Substitutions in a minibinder against a histidine kinase

The target is a histidine kinase from Actinomycetota, or possibly one domain of it.

Target sequence: MRVREAMSGDVLIVGPEHTLRQAAEMMAQRGVGSAVVVDPDSEGVGIMTERDVLKAVGAGLDVDVERTAAHLTPEVVYAGPDWTVHEAAEAMSRGGFRHLVVLDDDEVVGMISVRDIVRVWVGAPAVASI

Starting binder: SSEAARQFRALLRDVKREGSAEIELLTLAGVRYRVRGEAIWPAGVDPSNRARAGVLATRERLPPLQ

Folding the sequences together gives this model.
Amino acid sequence: MRVREAMSGDVLIVGPEHTLRQAAEMMAQRGVGSAVVVDPDSEGVGIMTERDVLKAVGAGLDVDVERTAAHLTPEVVYAGPDWTVHEAAEAMSRGGFRHLVVLDDDEVVGMISVRDIVRVWVGAPAVASI
Amino acid sequence: SSEAARQFRALLRDVKREGSAEIELLTLAGVRYRVRGEAIWPAGVDPSNRARAGVLATRERLPPLQ
């Protein structure tokens, strides 16, 4: 199975001026741990994850003041859509992160998480026919 | 500032072509970053196979300009 088949194409988008609280609320409501941080005229300036919010809270920062643009994930792996799910999982395990951004050429087309991989692995009856 | 987005997309292309690249960019919120990209491959994939390359992007926040 390939990343393009397991990924979420409906990526949560937050603006660079959203507060960390707003981003956290949006992630919680969508049931996701990451968001792409973009503006109306750009694609994929960066991402922010629940871990980035956790770091800000742990540092004593005010999540109602702090902006997503100042808290972009410092290290991000951009995977190809033709990576296998196993390759994606191995990269997450080796790098200690839970999300990969999926690029088709230079365009963000999705996000894949550990939860996506587990969901596909345990609930993918169509996988047996390939 | 769509300039930051264009710079970042150019970084991604340059990394895939050159193996690595580095830029400084400014987000719409006025935050400056130094971004370094490196080509990476899934475990067991030959690095000569550019079609299988991914990118590791590392961001360092920079102080505001004076």

All structures and outcomes here come from computed predictions of the interface, not from measurements.

Binder A57, in strand 4, pairs its backbone with target V76 and rests against target Y78. What does A57->V do?

Prediction: Computed affinity rises, and this design becomes the template, the running best on which trials build. Valine keeps the same partners, while binder V55 leaves target Y78 and binder R59 stops packing against target P74. A beta-branched side chain may steady the strand and cover Y78 more fully.

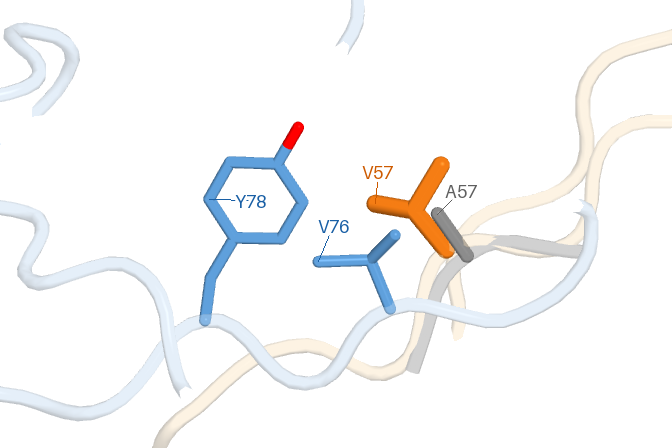
A57->V beside target V76 and Y78, with the old side chain gray, the new one orange and target residues blue. Here and below, any dashes link polar atoms that lie close in one sampled model; the text follows the consensus of the predictions, so the two can differ.

Binder P42 sits in a loop against target W83 and E87. How does P42->L fare?

Prediction: The calculation strongly disfavors it, so proline stays. Leucine keeps both neighbors and reaches target A91, while binder L12 loses target D106. The added reach may not compensate for giving up proline's restraint on the loop.

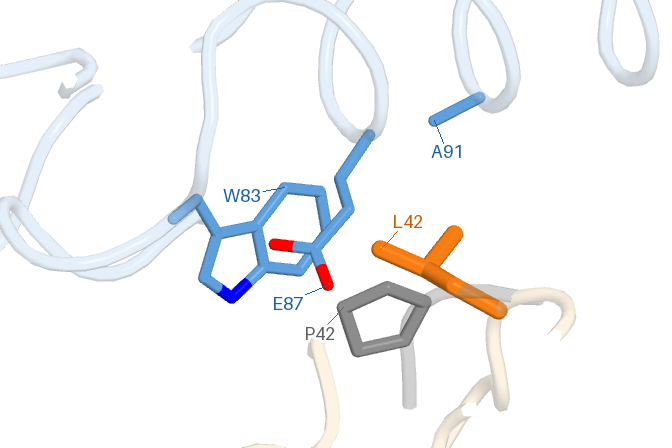
P42->L with target W83, E87 and A91.

Back in strand 4, binder V57 pairs with target V76 and touches target Y78. What follows from V57->S?

Prediction: The design is predicted to bind far more weakly, and valine remains. Serine has the same partners, but the binder shifts and loses packing against target L103, D39 and A69. A small polar side chain probably supports the strand and covers the aromatic ring less well.

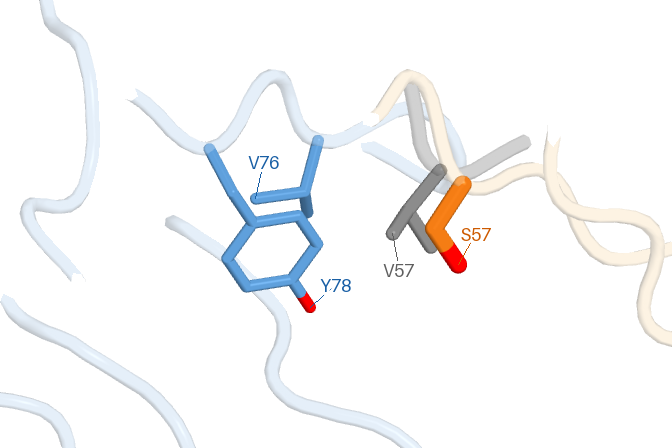
V57->S with target V76 and Y78.

Further along that strand, binder R59 hydrogen-bonds to the backbones of target V45 and P74 and touches target L72. What about R59->Y?

Prediction: The substitution is predicted to improve binding and joins the template. Tyrosine preserves those hydrogen bonds, also bonds to target Y78, and nestles among target V45, G46, L72, P74 and V76. A flat ring likely fits this largely nonpolar patch better than a flexible, charged chain.

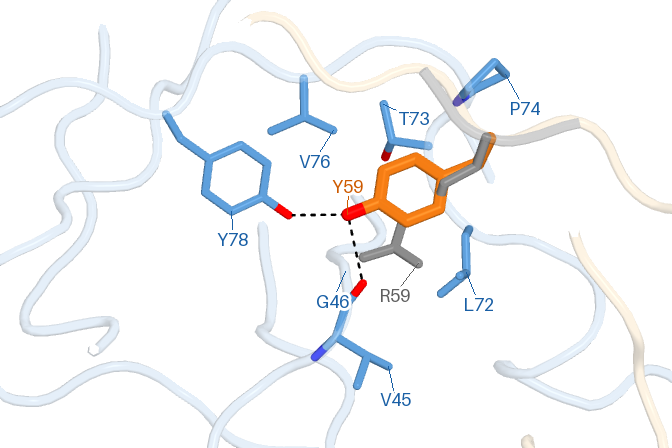
R59->Y among target V45, G46, L72, P74, V76 and Y78.

Binder P42 lies against target W83 and the acidic E87. What happens with the positive charge of P42->K?

Prediction: Modelled affinity falls, and the template is unchanged. Lysine touches the same residues without forming a salt bridge to E87. A nearby opposite charge does not guarantee pairing, and the loop may miss proline's rigidity.

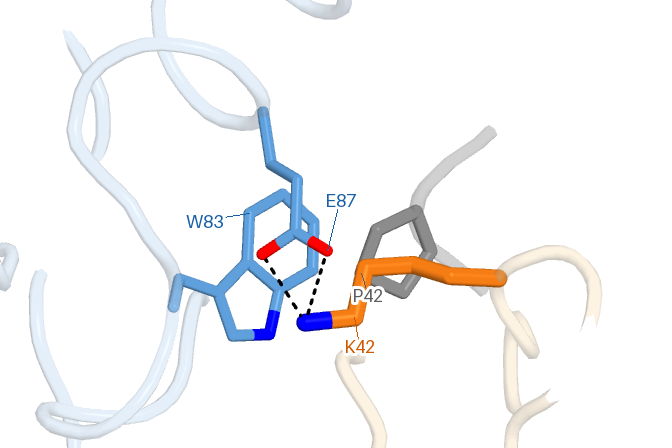
P42->K with target W83 and E87.

Binder V15, in helix 1, has no lasting contact with the target. Does V15->A matter?

Prediction: It is predicted to be neutral and is not kept. Alanine also stays clear of the target, which may explain the tolerance, although nearby contacts rearrange.

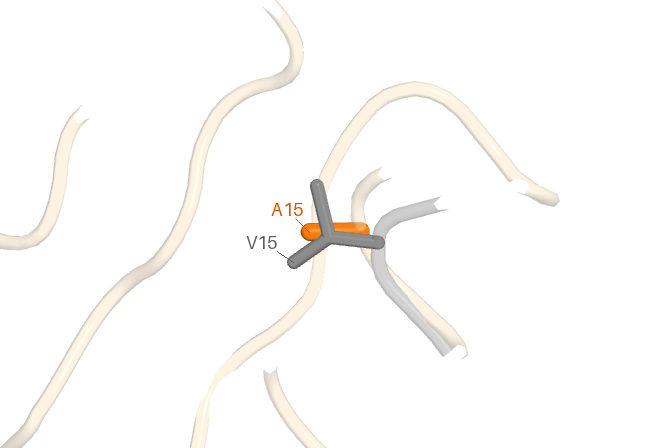
V15->A, with no target residue near enough to draw.

Its helix neighbor, binder D14, likewise lacks a steady target partner. What comes of removing the charge with D14->N?

Prediction: Computed affinity holds about level, so aspartate stays. Asparagine finds no partner either. Binder K16 picks up contact with target D105, without evident benefit.

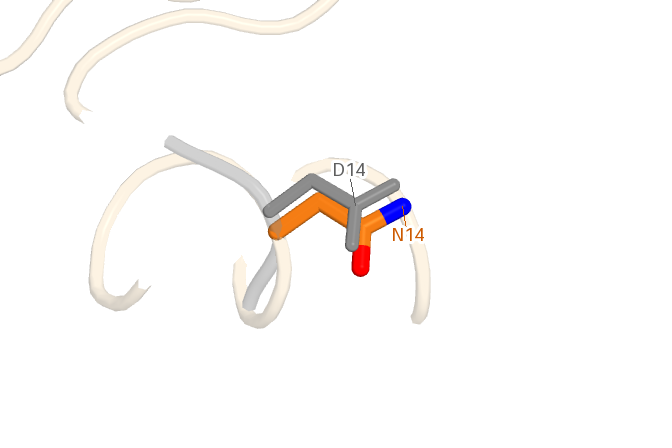
D14->N, with no target residue close enough to show.

Binder A29 occupies a loop touching target P16 and E17. How does the bulkier A29->L compare?

Prediction: The calculation has no clear preference, and alanine is retained. Leucine meets target E17, R67 and A69 but leaves P16, perhaps an even exchange.

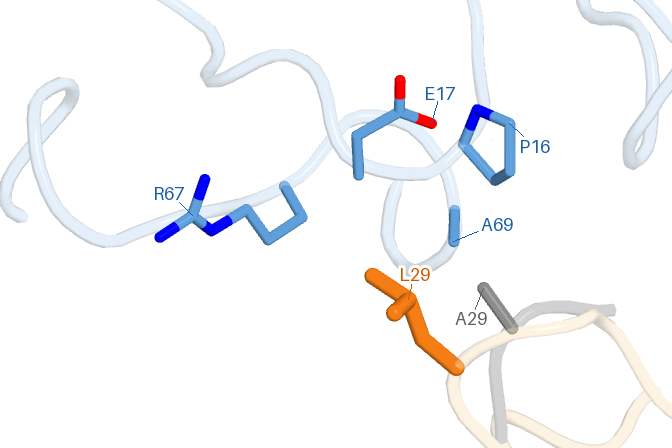
A29->L with target P16, E17, R67 and A69.

And if that same alanine, against target P16 and E17, turns polar through A29->N?

Prediction: The design is expected to bind about as tightly, leaving the template as it is. Asparagine keeps both neighbors and hydrogen-bonds to the backbone of target P16. That bond may merely replace one with water.

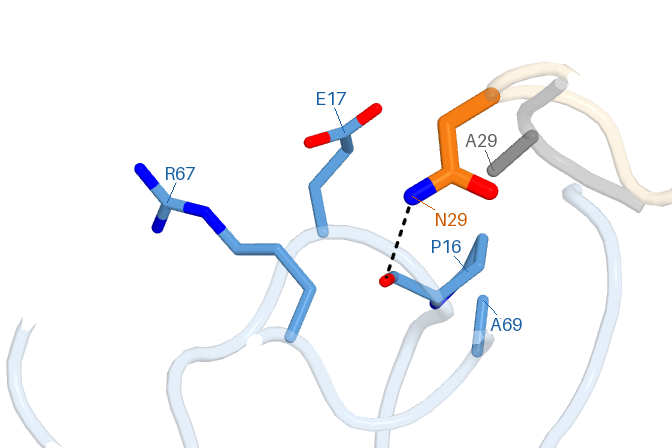
A29->N with target P16, E17, R67 and A69.

Binder Y59 packs into the patch around target L72, its side chain hydrogen-bonding to target Y78 and the V45 backbone. What happens when Y59->F removes the hydroxyl?

Prediction: The change is predicted to be neutral, and tyrosine stays. Phenylalanine loses those bonds and some packing, but still touches target G46 and L72 and pairs with the P74 backbone. This suggests that the ring, more than the hydroxyl, accounts for the advantage over arginine.

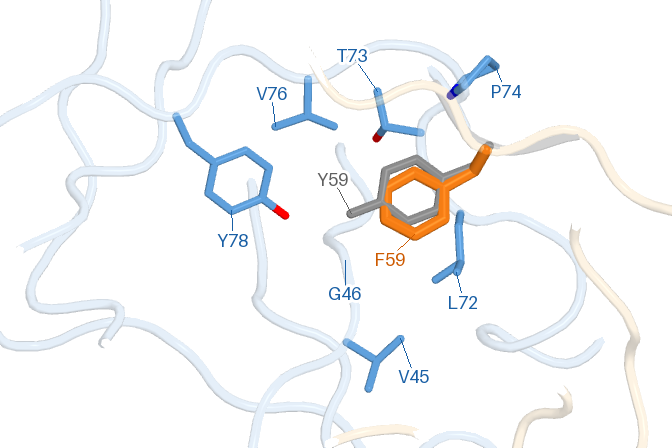
Y59->F among target V45, G46, L72, P74, V76 and Y78.

In strand 2, binder L28 leans on target P16 and D39. What does the shorter L28->V bring?

Prediction: Modelled affinity hardly moves, so leucine remains. Valine lies against target D39 and P40, and its backbone hydrogen-bonds to D39. The site seems to accommodate either aliphatic shape.

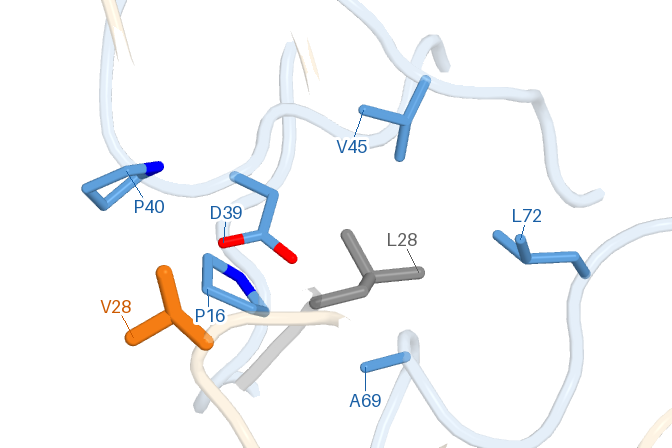
L28->V with target P16, D39, P40, V45, A69 and L72.

At the binder's amino terminus, S1 hydrogen-bonds through its backbone to target D39. What is the effect of S1->R?

Prediction: It is neither favored nor disfavored by the calculation, and is not carried forward. Arginine trades the D39 bonds for a salt bridge with target E43. At a presumably mobile chain end, either arrangement may contribute little.

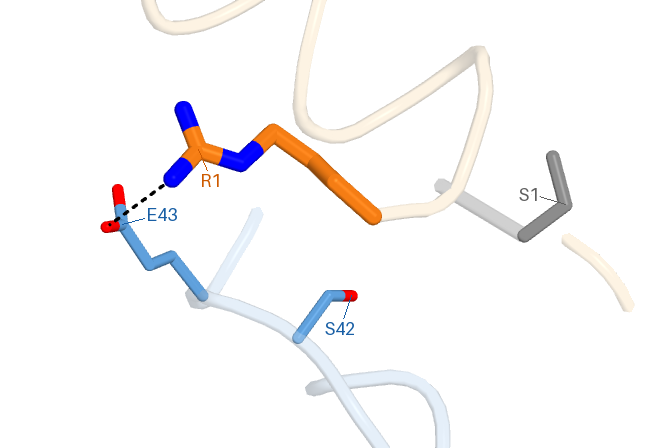
S1->R near target S42 and E43, with the old binder laid onto the new pose.

Return to binder P42, in its loop against target W83 and E87. How does the small, polar P42->N do?

Prediction: It is predicted to impair binding, and proline is retained. Asparagine keeps both contacts and adds a hydrogen bond to the backbone of target E87. With nonpolar, charged and polar replacements all disfavored, proline's ring and constrained backbone are the likely assets.

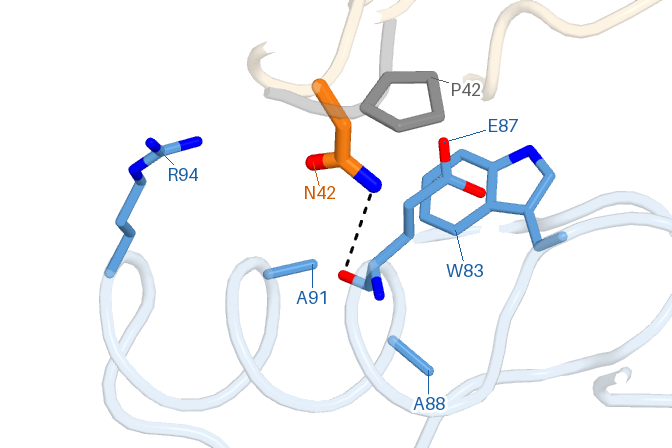
P42->N with target W83, E87, A88, A91 and R94.

Binder L25, in a loop, only grazes target V45. What should we expect from L25->T?

Prediction: This design is predicted to bind more tightly and becomes the template. Threonine has no persistent target contact. Elsewhere, binder L28 gains target A69, while binder Y33 loses its hydrogen bond to the backbone of target H71. These contacts do not readily explain the gain.

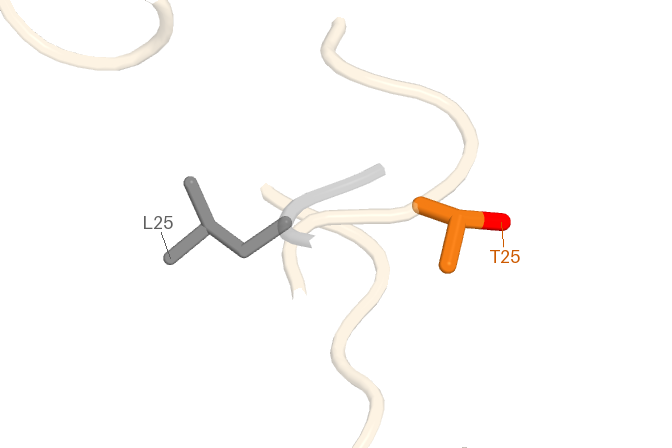
L25->T, with the old binder laid onto the new pose and no target residue near enough to draw.

From helix 1, binder K16 touches target D105 and forms a salt bridge with it. Where does K16->Y lead?

Prediction: Computed affinity falls steeply, and lysine stays. The binder adopts a different pose, with tyrosine against target P40. A bulky, uncharged ring may suit the target's acidic loop poorly and encourage another placement.

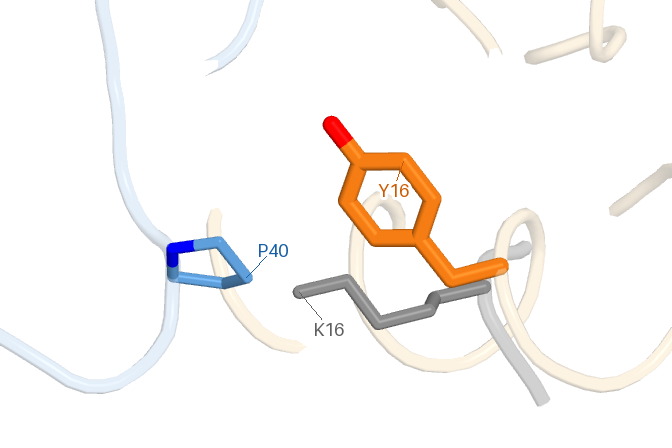
K16->Y near target P40, with the old binder laid onto the new pose.

What if binder K16, paired with target D105, keeps its charge through K16->R?

Prediction: The substitution is predicted to be neutral, and the template stands. Arginine only brushes target D105, so losing the salt bridge is unlikely to explain the tyrosine result alone. A flexible, positive side chain near the acidic loop may suffice.

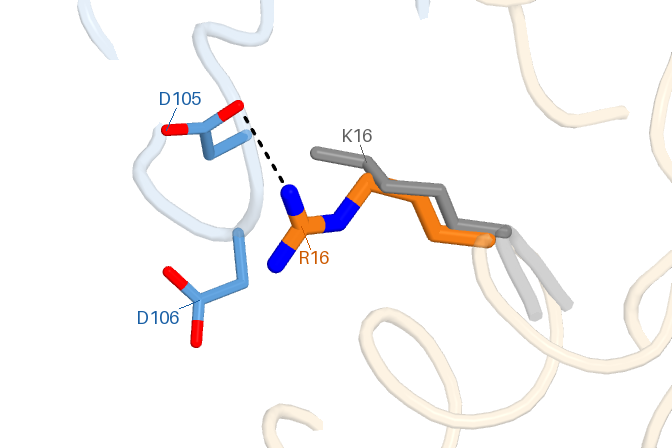
K16->R with target D105 and D106.

The best design overall carries A57->V, R59->Y and L25->T, and is predicted to bind far more tightly than the starting binder.

Final binder: SSEAARQFRALLRDVKREGSAEIETLTLAGVRYRVRGEAIWPAGVDPSNRARAGVLVTYERLPPLQ

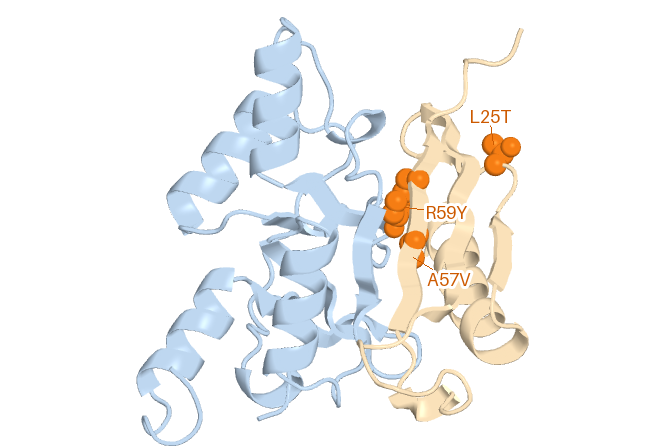
The final complex, with the target pale blue, the binder pale orange and side chains that differ from the start as orange spheres.

What, then, does this target want? The predictions favor a binder strand whose positions 55, 57 and 59 pair with the backbone of target Y78, V76 and P74. On that strand they prefer beta-branched, nonpolar valine at 57 and an aromatic ring at 59, with the hydroxyl optional. They also favor proline at binder 42 against target W83 and E87, lysine or arginine at binder 16 near target D105, and, for unclear reasons, threonine over leucine at binder 25.

In the final model, binder F8, L12, V31, Y33 and I40 supply further packing, while binder R9, R13 and R52 form salt bridges with target E43, D106 and E87, though no trial tests them. Binder positions 1, 14, 15, 28 and 29 tolerate the substitutions tried. The calculations argue against serine at 57, tyrosine at 16, and leucine, lysine or asparagine at 42, even where the replacement adds a contact.